# Nanobody edits against a DUF2442 domain-containing protein

The target is a DUF2442 domain-containing protein from Bacillota.

Target sequence: MKSPDIIRAKVLDDYLIHITFENGEERIFDIKPYLKYPVFKPLKDEKEFNSYKIVDGTIEWSCGADLSTDTFYIESKALKNNAIM

Starting nanobody, numbered sequentially rather than by an antibody scheme: EVQLVESGGGLVRAGGSLRLSCAASLRASNVLIEAMGWFRQDPGKEREFVAAIYMYLDLTSYPDSVKGRFTISKDNARNAVYLQMNNLKPEDTAVYYCAVRALVLGEEEDPKYWGQGTQVTVSS

Backbone model:
Amino acid sequence: MKSPDIIRAKVLDDYLIHITFENGEERIFDIKPYLKYPVFKPLKDEKEFNSYKIVDGTIEWSCGADLSTDTFYIESKALKNNAIM
Amino acid sequence: EVQLVESGGGLVRAGGSLRLSCAASLRASNVLIEAMGWFRQDPGKEREFVAAIYMYLDLTSYPDSVKGRFTISKDNARNAVYLQMNNLKPEDTAVYYCAVRALVLGEEEDPKYWGQGTQVTVSS
Repeated sequence: MKSPDIIRAKVLDDYLIHITFENGEERIFDIKPYLKYPVFKPLKDEKEFNSYKIVDGTIEWSCGADLSTDTFYIESKALKNNAIM
Repeated sequence: EVQLVESGGGLVRAGGSLRLSCAASLRASNVLIEAMGWFRQDPGKEREFVAAIYMYLDLTSYPDSVKGRFTISKDNARNAVYLQMNNLKPEDTAVYYCAVRALVLGEEEDPKYWGQGTQVTVSS
């Protein structure tokens, strides 16, 4: 695995997740494309979506849904903290 | 796309205070507001940075010319920012523009949007 581990996550509105990686990067991930798959459909429930935890450097939900750290890293969009504008 | 509504400008005596407001309206579901801020401009000159706040990071930024006098704050639920301008000086007179850097999910570009500007005039 070449992607950095996830050390912190905060769920946002509209099925977005603000993720902090061990290398200091902060990124926004969109789980909506995954909601069509059966294992992820329970995440449409707000209580279930908020049930996440960080396990082994990635995010898991109590319903059993998870994604690899690589998926979270590669498919997310970086926040820029060194540019004004 | 993003539409901006600015308010709060006007005429004030030196030493006075004004509070600028800017609210962003989003019309696309894949767009977030990454950062918001204020620039100001005299006619014929480039826009000067005044303040920025990052909506998802714990960061604010000010140039030395306004540090200690201006404070930017945010309301993420409303996609809005406020600029409290205290101890205003005649050199603070300018058109103040709200600026937004959007974050477009699934795309690499982060487009910028500008407000129409609001006049702030500080009389001696």

Structures and outcomes alike are computed, with each effect judged from a predicted interface and nothing measured in the laboratory.

## The strands and neighbouring loop residues

The first candidate combines L32I in CDR1 with L57Q in CDR2 and is predicted to be level with the starting design, which remains the incumbent. Ile32 touches the target's strand residues Leu16 and Ile28 just as leucine does, consistent with one aliphatic side chain standing in for another. Gln57 stays against the target's Leu79 and Asn81 but lets go of Glu26.

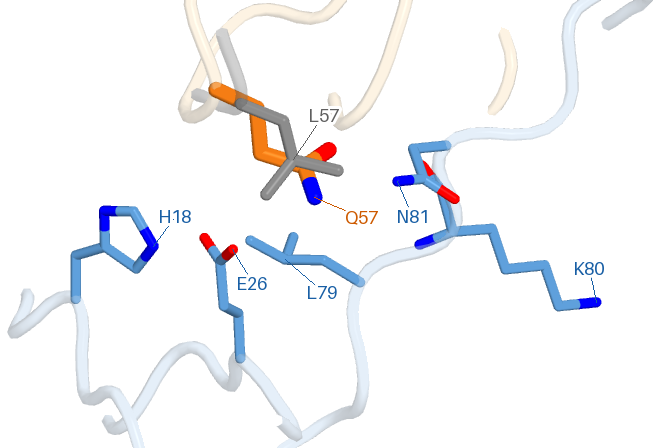
The L57Q edit near target Glu26, Leu79 and Asn81, with the old side chain in gray, the new one in orange and target residues in blue. In every panel, a dashed line is a polar contact in that particular model; some don't hold up in repeat predictions, and the text doesn't count them.

Y56L in CDR2, together with V104W in CDR3, makes no appreciable difference in silico, and neither is kept. The binder's Tyr56 spans target Leu12 and Leu79, whereas the smaller leucine reaches only Leu79. Residue 104 hydrogen-bonds to target Lys77 through its backbone, which may be why a much bulkier side chain is tolerated.

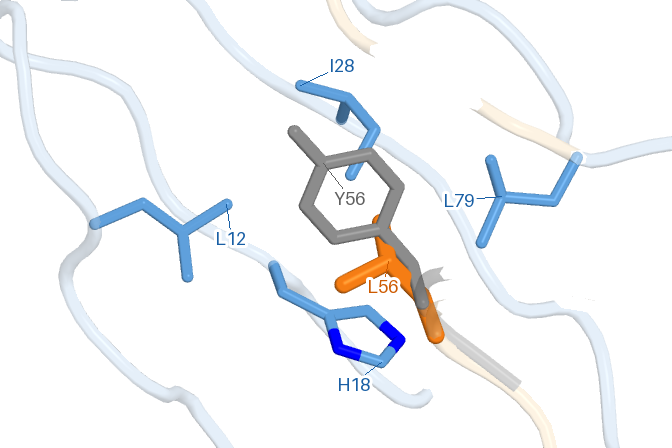
Y56L with target Leu12, His18, Ile28 and Leu79.

Two CDR3 edits, R101Y and L105W, also leave the prediction about where it stands and are set aside. The binder's Arg101 hydrogen-bonds to the backbone of target Lys80 and Ala83, while tyrosine rests against Ile84 instead. Trp105 keeps target Ile28 and exchanges Leu16 for Asp30 and Lys77. The new aromatic contacts may offset the lost hydrogen bonds.

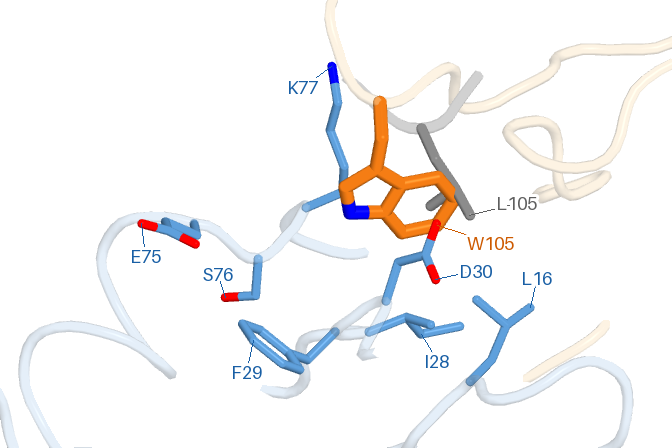
L105W among target residues including Leu16, Ile28, Asp30 and Lys77.

R101K alone comes out far behind in the prediction. The model no longer places the binder with confidence, so no new contacts can be read. Lysine preserves the charge but lacks arginine's flat guanidinium group, which can donate several hydrogen bonds at once. Since tyrosine is tolerated alongside L105W, a broad, planar side chain may matter more here than charge.

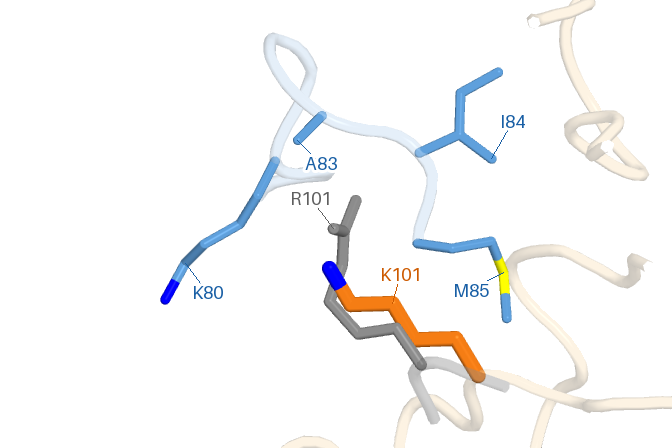
R101K with target Lys80, Ala83, Ile84 and Met85.

With L57F, the candidate and the incumbent are roughly tied in silico, so leucine stays. The binder's Phe57 retains target Glu26, Leu79 and Asn81 and adds Lys80. The site appears to have room for a ring without rewarding the extra surface.

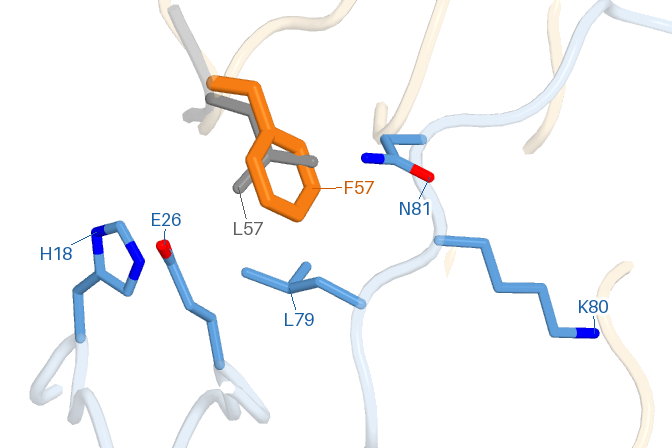
L57F beside target Glu26, Leu79, Lys80 and Asn81.

## The C-terminal tail and its approach

The CDR2 edit Y54E is predicted to stabilize the complex and becomes the incumbent. The binder's Tyr54 hydrogen-bonds to the backbone of target Ala83, while glutamate lies against Asn82 and Ala83. Nearby, the binder's Ala52 gains contact with Ala83, and Arg101 gains a hydrogen bond to the backbone of Ile84. Replacing the rigid ring with a flexible polar chain may let the target's tail settle closer.

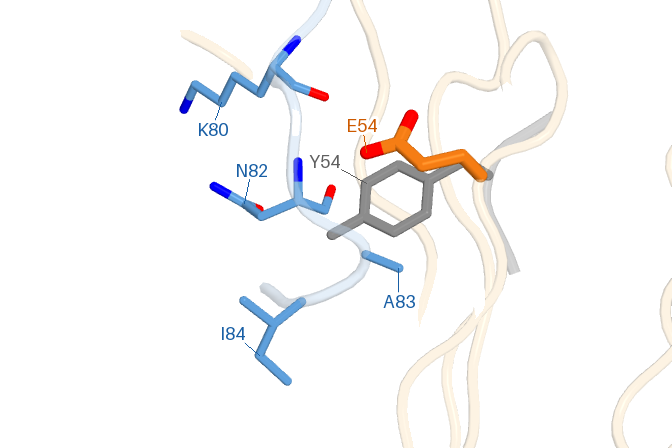
Y54E with target Lys80, Asn82, Ala83 and Ile84.

Pairing L57D with D110T in CDR3 gives a large predicted loss, and the model finds no reliable arrangement of the complex. In the incumbent, Leu57 touches target Glu26 and Leu79, and Asp110 forms salt bridges with target Lys77 and Lys80. Aspartate at 57 could be repelled by Glu26, and neutral threonine at 110 cannot form salt bridges. Either edit could be responsible.

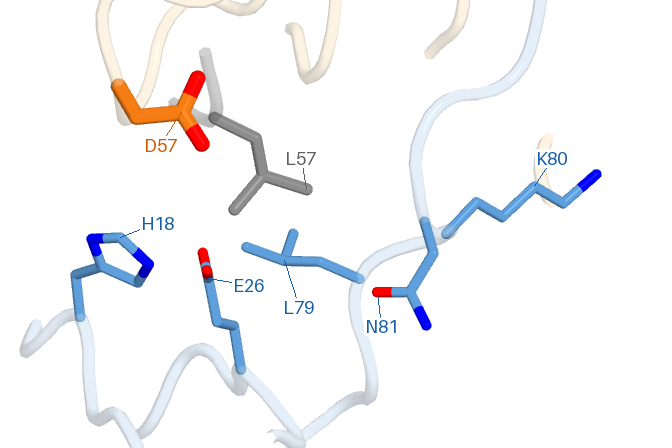
L57D near target His18, Glu26 and Leu79.

The candidate carrying L59T in CDR2 and L103M in CDR3 outperforms the incumbent in silico, and both edits are carried forward. Where the binder's Leu59 merely touches target Asn81, threonine makes a hydrogen bond, a suitable match for an amide. Leu103 contacts only target Lys77, but the longer, unbranched methionine also reaches the hydrophobic Ile28 and Leu79. Both changes are plausible contributors, and their shares cannot be separated.

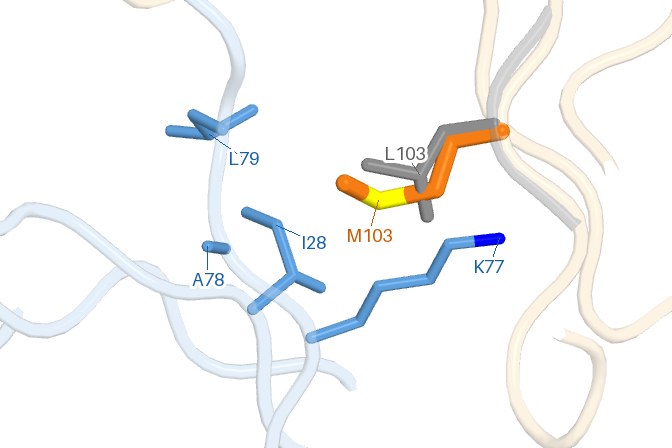
L103M with target Ile28, Lys77, Ala78 and Leu79.

## The patch around target Ile28 and the lysines

L32F is predicted to destabilize the complex severely. The binder's Phe32 still meets target Leu16 and Ile28, but contacts fail elsewhere: Leu105 leaves Ile28, Thr59 loses its hydrogen bond to Asn81, and the backbone of Glu109 loses its bond to Lys77. Given the earlier tolerance of isoleucine, the ring is probably too bulky for this spot and shifts the surrounding loops.

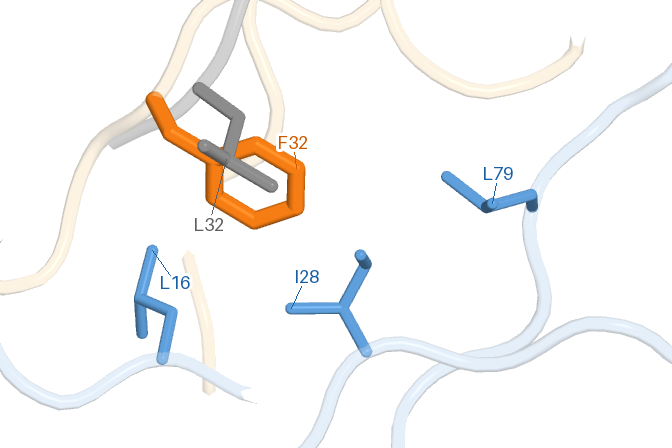
L32F against target Leu16, Ile28 and Leu79.

T59V with M103A falls far behind the incumbent in the prediction. Valine resembles threonine in shape but has no hydroxyl, so binder residue 59 loses its hydrogen bond to target Asn81 and only grazes Ala83. Ala103 keeps target Lys77 but is too short for Ile28 and Leu79. The result supports the value of the Thr59 and Met103 pair without showing which matters more.

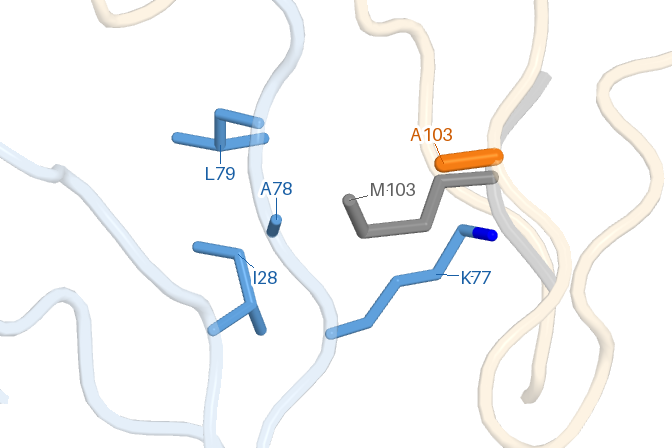
M103A with target Ile28, Lys77 and Leu79.

On its own, D110E produces a predicted loss. The binder's Asp110 pairs with both target Lys77 and Lys80, whereas glutamate keeps only Lys80. The charge is unchanged, so the extra methylene probably carries the carboxylate beyond the position from which it can serve both lysines.

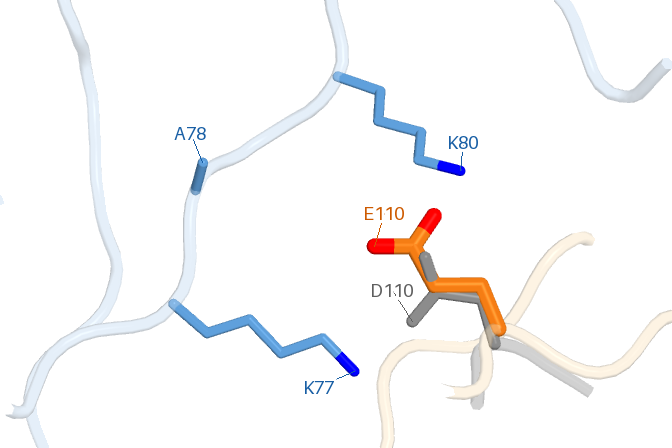
D110E with target Lys77, Ala78 and Lys80.

Combining D110E with A52T in CDR2 likewise underperforms in silico. Glu110 again lacks the salt bridge to target Lys77. The binder's Ala52 brushes target Ala83 and Ile84, and threonine brushes only Ile84. Because D110E is unfavorable by itself, it may account for the loss, and A52T offers no evident rescue.

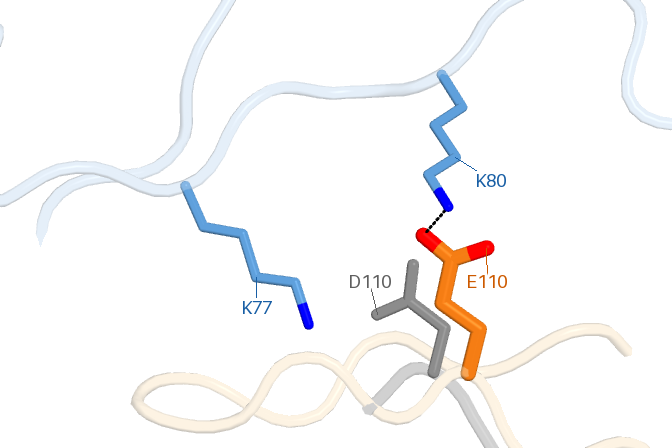
D110E, in the candidate that also carries A52T, with target Lys77 and Lys80.

## The tail and the edges of the interface

G37N, in CDR1, has no clear predicted effect and is not retained. The binder's Gly37 makes only glancing contact with target Ile84, while asparagine hydrogen-bonds to the backbone of Ala83 and Met85 and leans on Met85. Meanwhile, the binder's Arg101 loses its bond to the backbone of Lys80. Added hydrogen bonds need not help, perhaps because the groups involved must give up bonds to water.

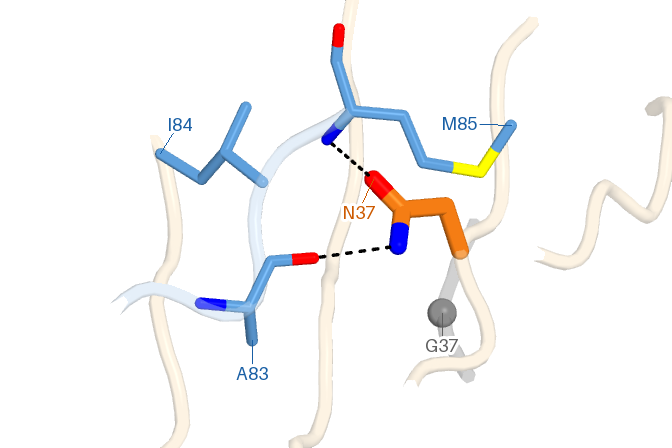
G37N with target Ala83, Ile84 and Met85.

D58P in CDR2 and V104I in CDR3 together come out ahead in the prediction, giving a new incumbent. Neither aspartate nor proline at 58 holds a steady contact with the target, and Ile104 makes the same backbone hydrogen bond to target Lys77 as valine. Elsewhere, the binder's Glu34 and Ala35 pick up target Ala83, and framework Phe49 picks up Met85. Proline may restrain CDR2 in a useful shape, but the edited residues' own contacts do not explain the gain.

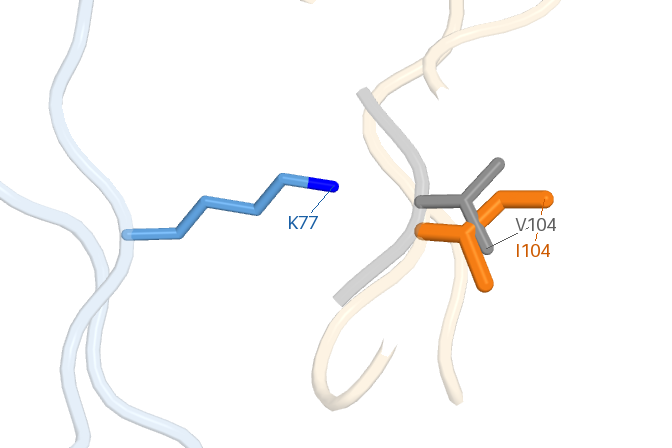
V104I beside target Lys77.

The CDR1 edit S29Y, made with the reversion I104V, underperforms the incumbent in silico. The binder's Ser29 has a backbone hydrogen bond to Lys32 in a target helix, and tyrosine gives this up to lie against target Asp14. Val104 keeps its bond to target Lys77, but the binder's Glu109 loses its own, and Arg101 loses contacts with Ile84 and Met85. The loss cannot be assigned to either edit alone.

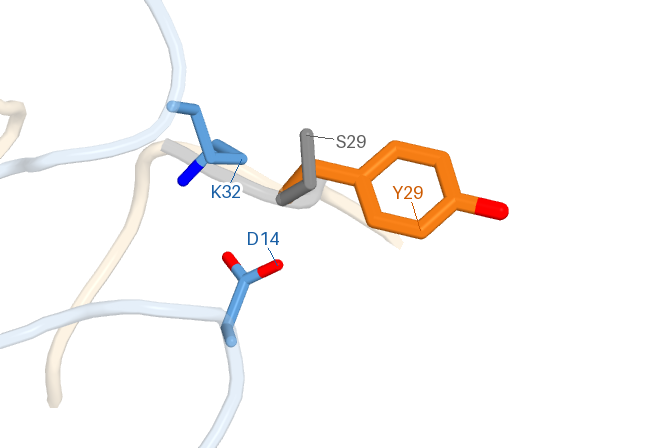
S29Y with target Asp14 and Lys32.

A large predicted loss follows from E54V combined with M103V. In the incumbent, Glu54 touches target Asn81 and hydrogen-bonds to the backbone of Asn82 and Ala83. Valine still lies against the latter two, but its side chain cannot make hydrogen bonds. Val103 retains target Lys77 and Leu79 while falling short of Ile28. Lost polar bonding and shorter hydrophobic reach may both contribute.

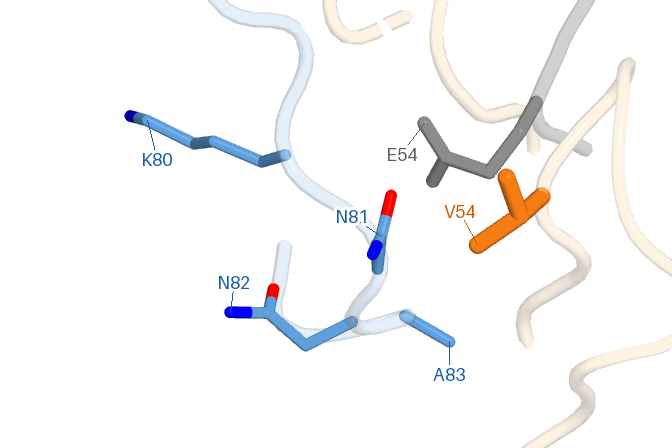
E54V with target Lys80, Asn81, Asn82 and Ala83.

A35M in CDR1 with S61Y in CDR2 is predicted to destabilize the complex markedly. The binder's Ala35 sits against target Ala83 and Ile84, and methionine trades Ile84 for Met85. Ser61 hydrogen-bonds to target Asn82, while tyrosine bonds to Asn81 and the Asn82 backbone and touches Ala83. Despite these additions, the binder's Ala52 loses Ile84 and Phe49 loses Met85, suggesting that one or both larger side chains displace the tail.

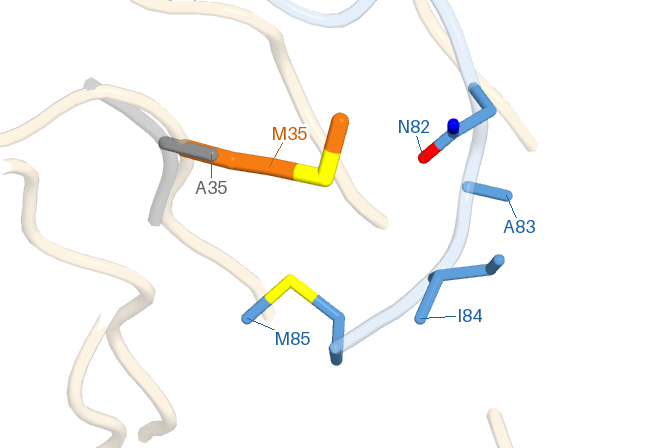
A35M with target Asn82, Ala83, Ile84 and Met85.

S61T is about even with the incumbent in the prediction, and serine is kept. Threonine preserves the hydrogen bond to target Asn82, as expected of another small hydroxyl side chain. The binder's Leu32 and Ala35 lose contact with target Leu16 and Ile84, respectively, at no evident cost.

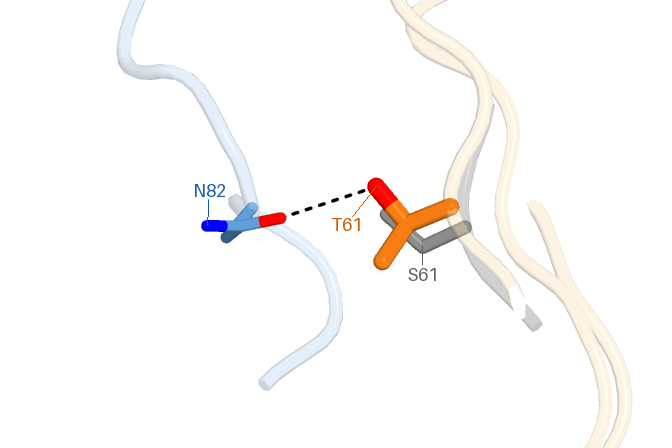
S61T beside target Asn82.

## What the predictions favor

The best design carries Y54E, D58P, L59T, L103M and V104I. It comes out far ahead of the start in the prediction, and its interface is modelled with confidence.

Final sequence: EVQLVESGGGLVRAGGSLRLSCAASLRASNVLIEAMGWFRQDPGKEREFVAAIEMYLPTTSYPDSVKGRFTISKDNARNAVYLQMNNLKPEDTAVYYCAVRAMILGEEEDPKYWGQGTQVTVSS

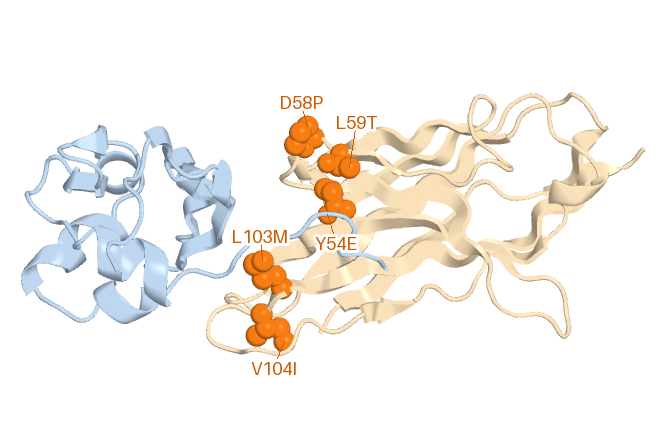
The whole final complex, with the target in pale blue, the binder in pale orange and side chains that differ from the start as orange spheres.

On the hydrophobic patch formed by target Leu16, Ile28 and Leu79, the predictions favor aliphatic side chains of suitable size: leucine or isoleucine at binder position 32 and a long, flexible methionine at 103. Target Lys77 and Lys80 are best served by aspartate at 110, with the CDR3 backbone at 104, 107 and 109 also holding Lys77.

Along the target's tail, from Asn81 to Met85, the favored binder has glutamate at 54 and arginine at 101 to engage the backbone. Small hydroxyl side chains at 59 and 61 meet the asparagines, and alanines at 35 and 52 leave room for Ile84. Pro58 and Ile104 are favored as a pair, for uncertain reasons. Binder positions 56, 57 and 105 tolerate the uncharged alternatives tried, without predicted benefit.

The clearest edits to avoid are L32F, R101K and D110E, each unfavorable in the prediction on its own. Paired edits also caution against shortening 103, removing polar groups at 54 or 59, adding bulk at 29, 35 or 61, placing an acid at 57 and neutralizing 110. Throughout, the predictions favor side chains that fit while preserving neighbouring contacts over those that simply touch more of the target.